Target, a STAS-like domain-containing protein from Burkholderiaceae: MKRLVFAPEYTDLASRRLAADLRVDVAKALVDGHFVSIDLRRVESVSESYADELFGILAIGLGLEEFVKRVAILHANGHVLRVIAQALKDRLEEGDAVAARSQIQSLVAAKHASNRRLAHC

Starting binder, a 74-residue minibinder: SPEELMERLLEGARKGKLDLSDYADELKKMDKVEQYVFLTELANKIAEEFGLSEEELIEVTKPFSGFYFALNSN

Predicted structure:
């Protein structure tokens, strides 16, 4: 088991294309069985699109449990961490919303059937 | 609040008494993403405050990941 470190050199991470390039390298390391550290000490800001492309897509592809286990975010400032958190939430809430929509449809169907039975009383 | 919880945990670390299990109920009020980000920030703040090396910071993240899974395995 090895840990590979990726340290973006730009202070402002805004290019979705560069985020995707880095995500490919990170994903390759994860497929090879490695743990990954993403060192953000040089980073002062991250755009929403960069955070989504690198962290959001990576997390939904791995699942949050595997992401937490194998990906460490190092030296990120509080602002950058909040942007990353929002990207993770947005992707995971999208998955949760799909599951909840299916459960709500089932619950509504059951409630309509129950209401028809009550109406015969 | 998360900010108050962070300061309490950092104060515990300064006294050498950091035990995340004492705060499990407050951490469970956060969703899974908020828990991960909170623990990530805590590890980074500990590393900054105590001057931890890269290797020491990585070693701190391991027990935090273990605690995260313990919170979410129930």

The site on the target combined a largely hydrophobic helical surface (Leu64, Phe67, Val68, Leu81, Ala85, Leu88) with an exposed strand running from Val71 to Leu74, followed by His75. Charged target residues, including Asp39, Arg41, Glu65 and Lys89, bordered it. The binder met this site with its third and fourth helices. All structures and all changes in binding described here came from computation, not experiment.

Each design was compared with the reference, the best sequence up to that point, which was initially the starting binder. Substitutions always refer to the binder.

## Design 1

Y36M + T40I ranked worse than the reference. In the binder's third helix, Tyr36 had packed against target Phe67, Val68, Ile73 and Leu88 and hydrogen-bonded to the backbone of Val71, while Thr40 rested on target Ile73. The variant had no reliable pose. Methionine lacks both ring and hydroxyl, a plausible cost, although the two substitutions were not separated.

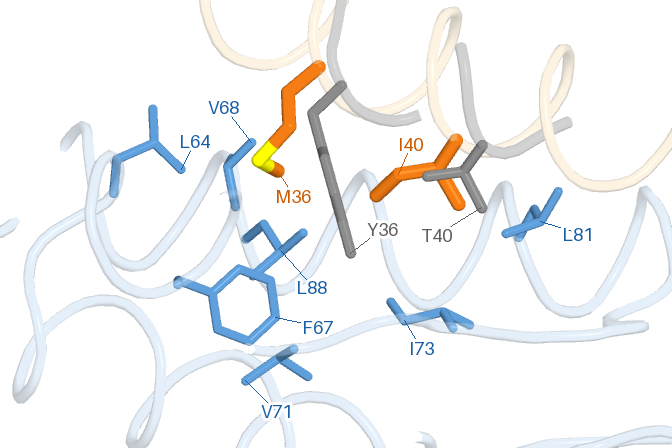
Y36M + T40I near target Phe67, Val68, Val71, Ile73 and Leu88, with old side chains in gray, new ones in orange and target residues in blue. Dashes in these pictures mark polar contacts in a single prediction; only those that persist from model to model count as bonds in the text.

## Design 2

V33M was computed to be unfavorable. Binder Val33, in the third helix, had fitted against target Ala85, Leu88 and Lys89, whereas the methionine variant could not be placed with confidence. The position may suit a compact branched side chain better than a long, flexible one.

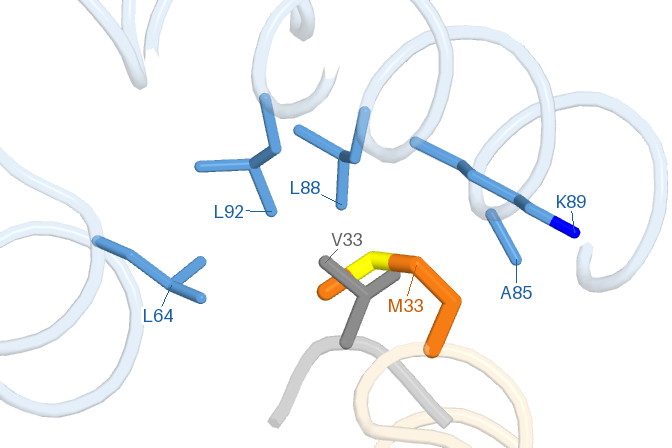
V33M beside target Ala85, Leu88 and Lys89.

## Design 3

With E41R, the binder ranked worse. Its Glu41, further along the same helix, had leaned on target Leu81 without forming a salt bridge. Reversing the charge left the pose uncertain, for reasons that this contact did not explain.

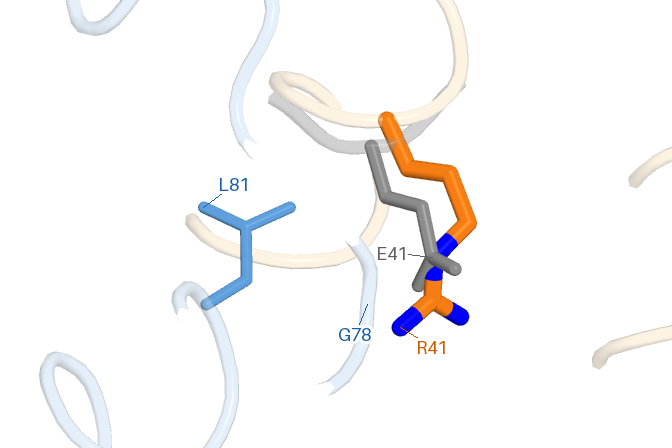
E41R with target Gly78 and Leu81.

## Design 4

N44H also ranked worse. Binder Asn44, in the third helix, had hydrogen-bonded to the backbone of target Ile73 and His75 and packed on Leu74. No dependable pose emerged with histidine. An asparagine amide can both donate and accept hydrogen bonds along a strand edge, and the bulkier ring probably could not match its geometry.

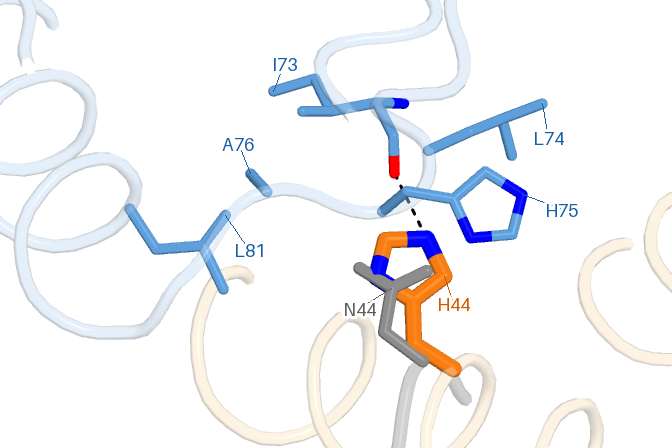
N44H alongside target Ile73, Leu74 and His75.

## Design 5

N44E was computed to be unfavorable, and again the binder's placement was uncertain. Glutamate is longer than asparagine, and its carboxylate cannot donate a hydrogen bond. Together with the histidine result, this suggested that the target backbone at Ile73 and His75 favored a short, neutral amide.

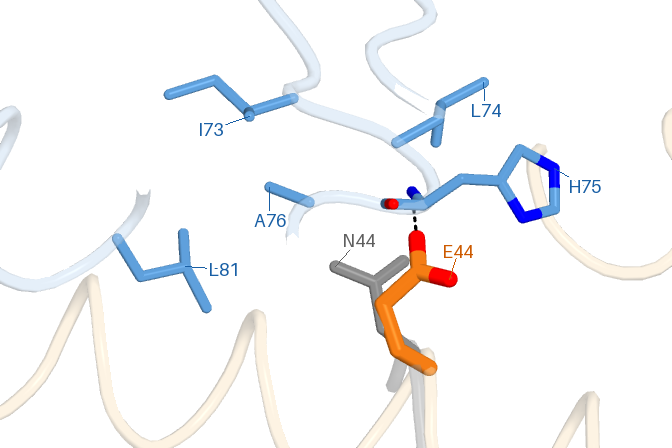
N44E alongside target Ile73, Leu74 and His75.

## Design 6

The pair V33M + V37F ranked worse and yielded no trustworthy pose. Both binder valines had packed on target Ala85, with Val33 also reaching Leu88 and Lys89. Larger side chains may have crowded this helical surface, but V33M had already been unfavorable alone, so the effect of Phe37 remained unknown.

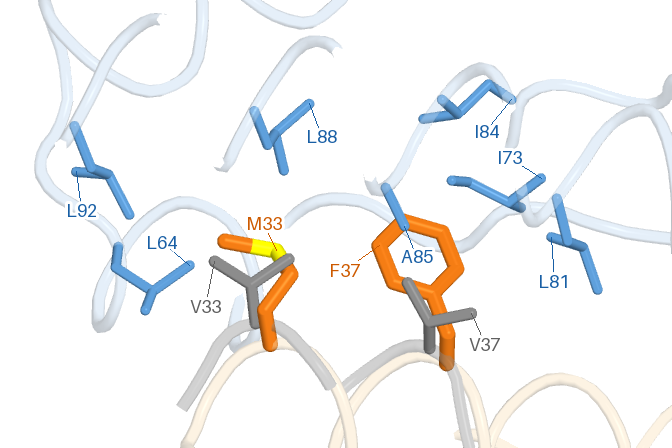
V33M + V37F facing target Leu81, Ala85 and Leu88.

## Design 7

Y68W ranked far better and became the reference. In the binder's fourth helix, Tyr68 had packed only on target Val68. Tryptophan kept that contact and extended to target Leu64 and Glu65, while binder Val37 gained packing on target Leu81. The broader indole ring probably covered more of the nonpolar surface of the target helix.

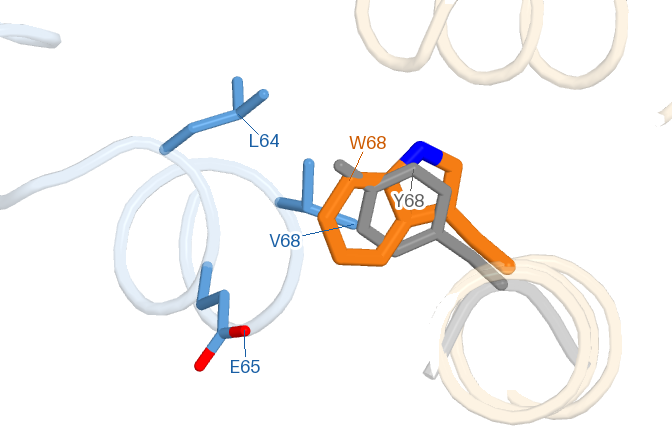
Y68W against target Leu64, Glu65 and Val68.

## Design 8

Y36V was computed to be strongly unfavorable. In the new reference, binder Tyr36 packed on target Phe67, Val68 and Ile73 and hydrogen-bonded to the Val71 backbone. Valine retained only the packing on Val68. As in design 1, the result suggested that hydrophobicity alone could not replace a ring that spans helix and strand and delivers a hydroxyl to the backbone.

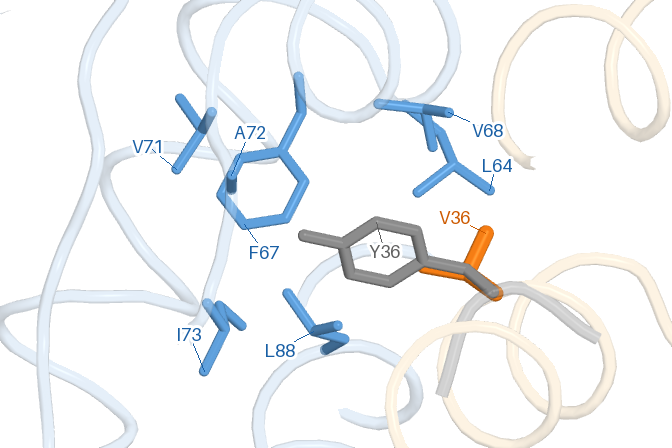
Y36V among target Phe67, Val68, Val71 and Ile73.

## Design 9

T61V was computed to be favorable and was carried forward with Y68W. Binder Thr61, in the fourth helix, had only grazed target Leu74, and valine lightly touched both Ala72 and Leu74. Binder Ile58 gained packing on target Leu74, although binder Ser65 lost a hydrogen bond to the target Val68 backbone. Exchanging a hydroxyl for a methyl group preserves shape and may have suited the nonpolar side chains of the strand.

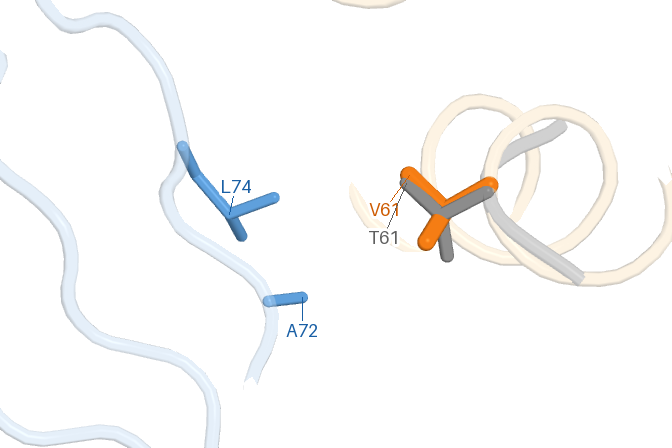
T61V near target Ala72 and Leu74.

## Design 10

L27I ranked about level with the reference and was not retained. Neither leucine nor isoleucine at this position in the binder's second helix made a persistent contact with the target, consistent with a neutral exchange away from the interface.

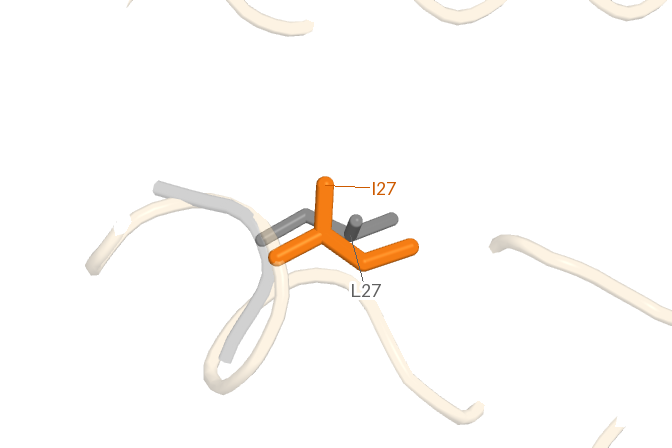
L27I, with no target residue close enough to be drawn.

## Design 11

D31Y + V37K ranked far worse. Binder Asp31, in a loop, had only brushed target Lys89, whereas Val37 had packed on target Leu81 and Ala85. The variant gave no convincing pose. Placing a charged lysine on that hydrophobic patch was a likely cost, though a contribution from Tyr31 could not be excluded.

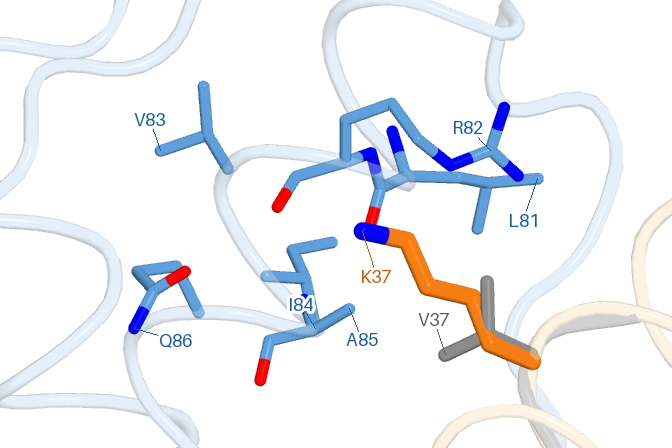
V37K near target Leu81 and Ala85, with the variant superimposed on the reference pose.

## Design 12

For N44F + E54M, the computed effect was strongly unfavorable, and the pose was unreliable. Binder Asn44 had hydrogen-bonded to the target backbone at Ile73 and His75. Glu54, in the binder's fourth helix, had formed a salt bridge with target Arg41 and both packed on and hydrogen-bonded to His75. Nonpolar replacements could not reproduce these polar interactions, but their individual costs were not resolved.

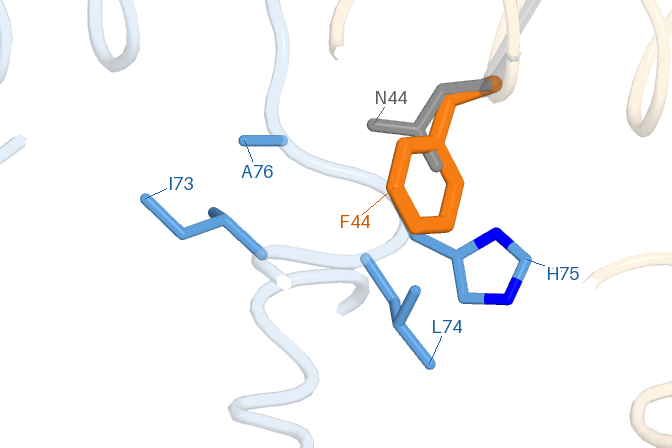
N44F near target Ile73, Leu74 and His75, with the variant superimposed on the reference pose.

## Design 13

E54D + F69L ranked better, and both substitutions joined Y68W and T61V in the reference. Binder Asp54 kept the salt bridge to target Arg41 and the hydrogen bond to His75, but no longer packed on His75 and remained near the like-charged Asp39. Binder Leu69, also in the fourth helix, packed on target Glu65 and Lys69 as phenylalanine had.

Elsewhere, binder Ser65 regained its hydrogen bond to the target Val68 backbone, while Asn44 lost its bond to target Ile73. The smaller side chains may have let the helix settle differently, but neither could be credited alone.

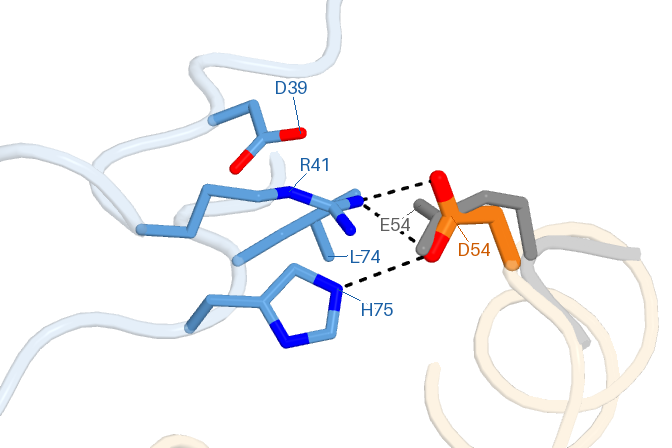
E54D with target Asp39, Arg41 and His75.

## Design 14

E41F + W68M was computed to be highly unfavorable. Binder Phe41 kept the contact with target Leu81 and added Gly78, but Met68 reached only target Val68, giving up Leu64 and Glu65. Binder Ile58 also lost its packing on target Leu74, and Ser65 its backbone hydrogen bond. Removal of the indole was a likely cause, though it was not isolated here.

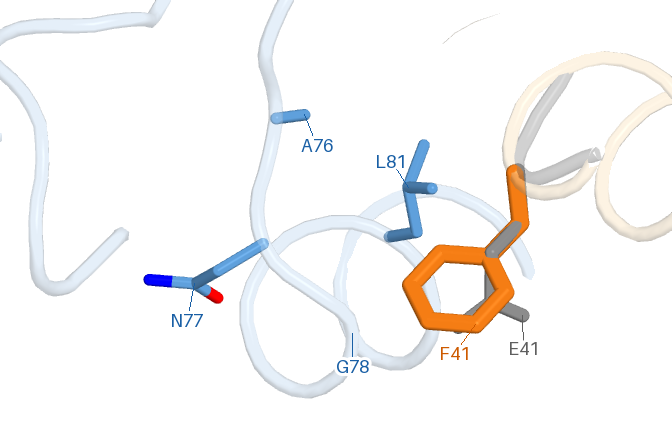
E41F beside target Gly78 and Leu81.

## Design 15

The combination E41I + L69M ranked far worse. Binder Ile41 still packed on target Leu81, and Met69 on target Glu65 and Lys69. The only loss was the packing of binder Val37 on target Leu81, so the contacts did little to account for so large a decline.

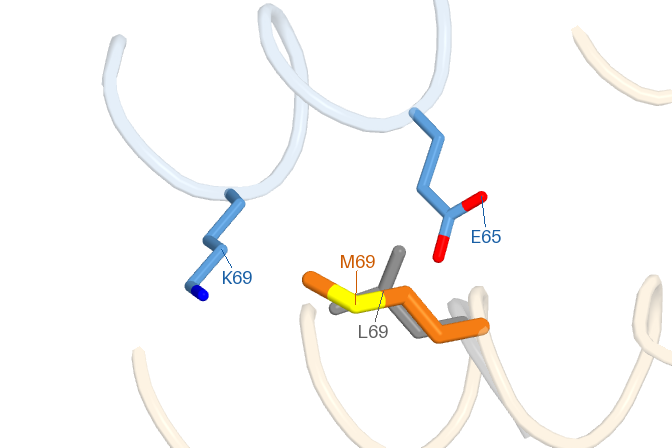
L69M beside target Glu65 and Lys69.

## Design 16

W68R ranked far worse. Like methionine before it, arginine at binder position 68 packed on target Val68 but not Leu64 or Glu65, and binder Ile58 again lost target Leu74. No salt bridge formed with the nearby target Glu65. This single substitution supported the inference that the position depended on a broad aromatic surface, which side-chain length or charge did not replace.

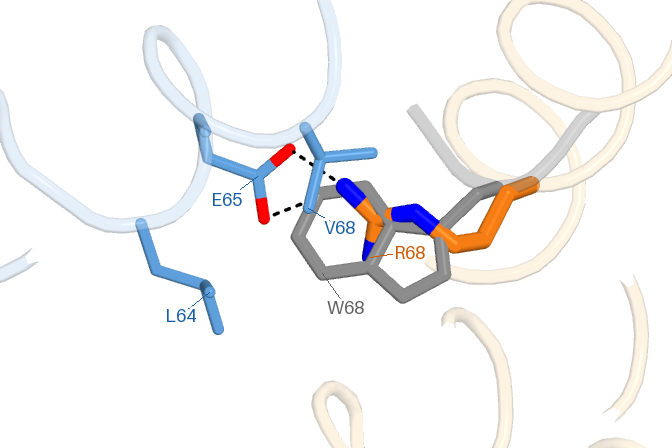
W68R against target Leu64, Glu65 and Val68.

## Design 17

D54Q + N72Q was computed to be strongly unfavorable. Binder Gln54 hydrogen-bonded to target Asp39 and packed on Val5 and Leu74, but gave up the Arg41 salt bridge and the His75 hydrogen bond. Binder position 72, in the fourth helix, made only marginal contact with target Glu65 before and after.

Binder Ile58 gained packing on target Phe35, while Tyr36 lost its hydrogen bond to the target Val71 backbone. Relieving the repulsion from Asp39 apparently did not offset these losses, although the substitutions were not tested apart.

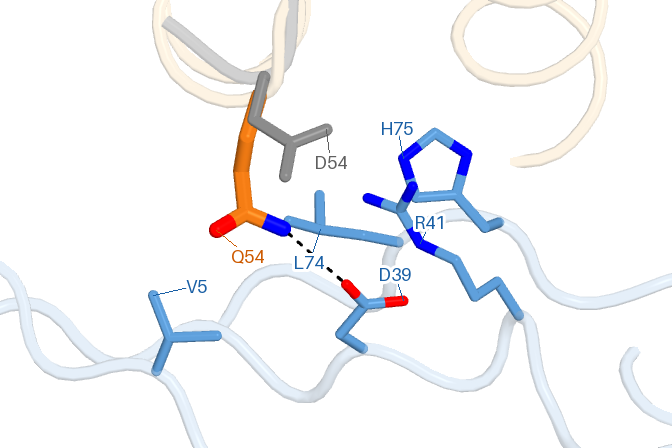
D54Q among target Val5, Asp39, Arg41, Leu74 and His75.

## Final design and preferences of the site

Design 13, carrying E54D + T61V + Y68W + F69L, was the best overall. It ranked far better than the starting binder, and its interface was predicted with confidence.

Final binder: SPEELMERLLEGARKGKLDLSDYADELKKMDKVEQYVFLTELANKIAEEFGLSDEELIEVVKPFSGFWLALNSN

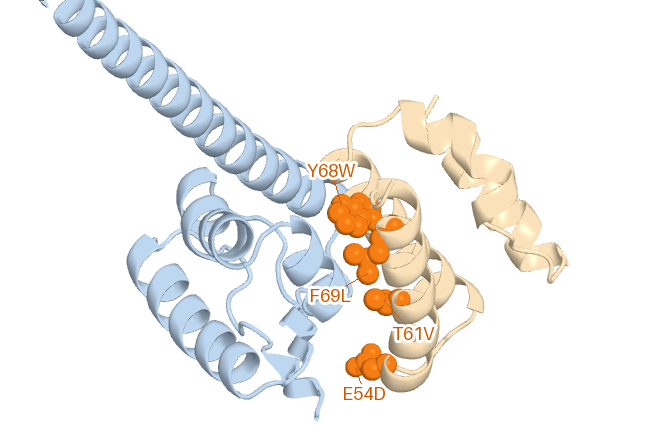
The final complex, with the target in pale blue, the binder in pale orange and the side chains that differ from the start as orange spheres.

The predictions favored two aromatic anchors on the binder: tryptophan at 68, covering target Leu64, Glu65 and Val68, and tyrosine at 36, bridging helix and strand with its hydroxyl on the target Val71 backbone. Around these, they favored compact hydrophobic residues, with valines at 33 and 37 on the target helix bearing Ala85, and valine at 61 near target Leu74. Leucine sufficed at binder position 69, at least alongside Asp54.

The favored polar groups were the amide of binder Asn44, on the target His75 backbone, and an acidic residue at 54, paired with target Arg41 and His75. Binder Glu34 also kept a salt bridge to target Lys89, though it was never varied.

The predictions argued against smaller or nonaromatic residues at binder positions 36 and 68, methionine at 33, and any tested replacement of Asn44 or Glu41. With less certainty, because the evidence came from paired substitutions, they also disfavored bulk or charge at 37 and loss of the negative charge at 54.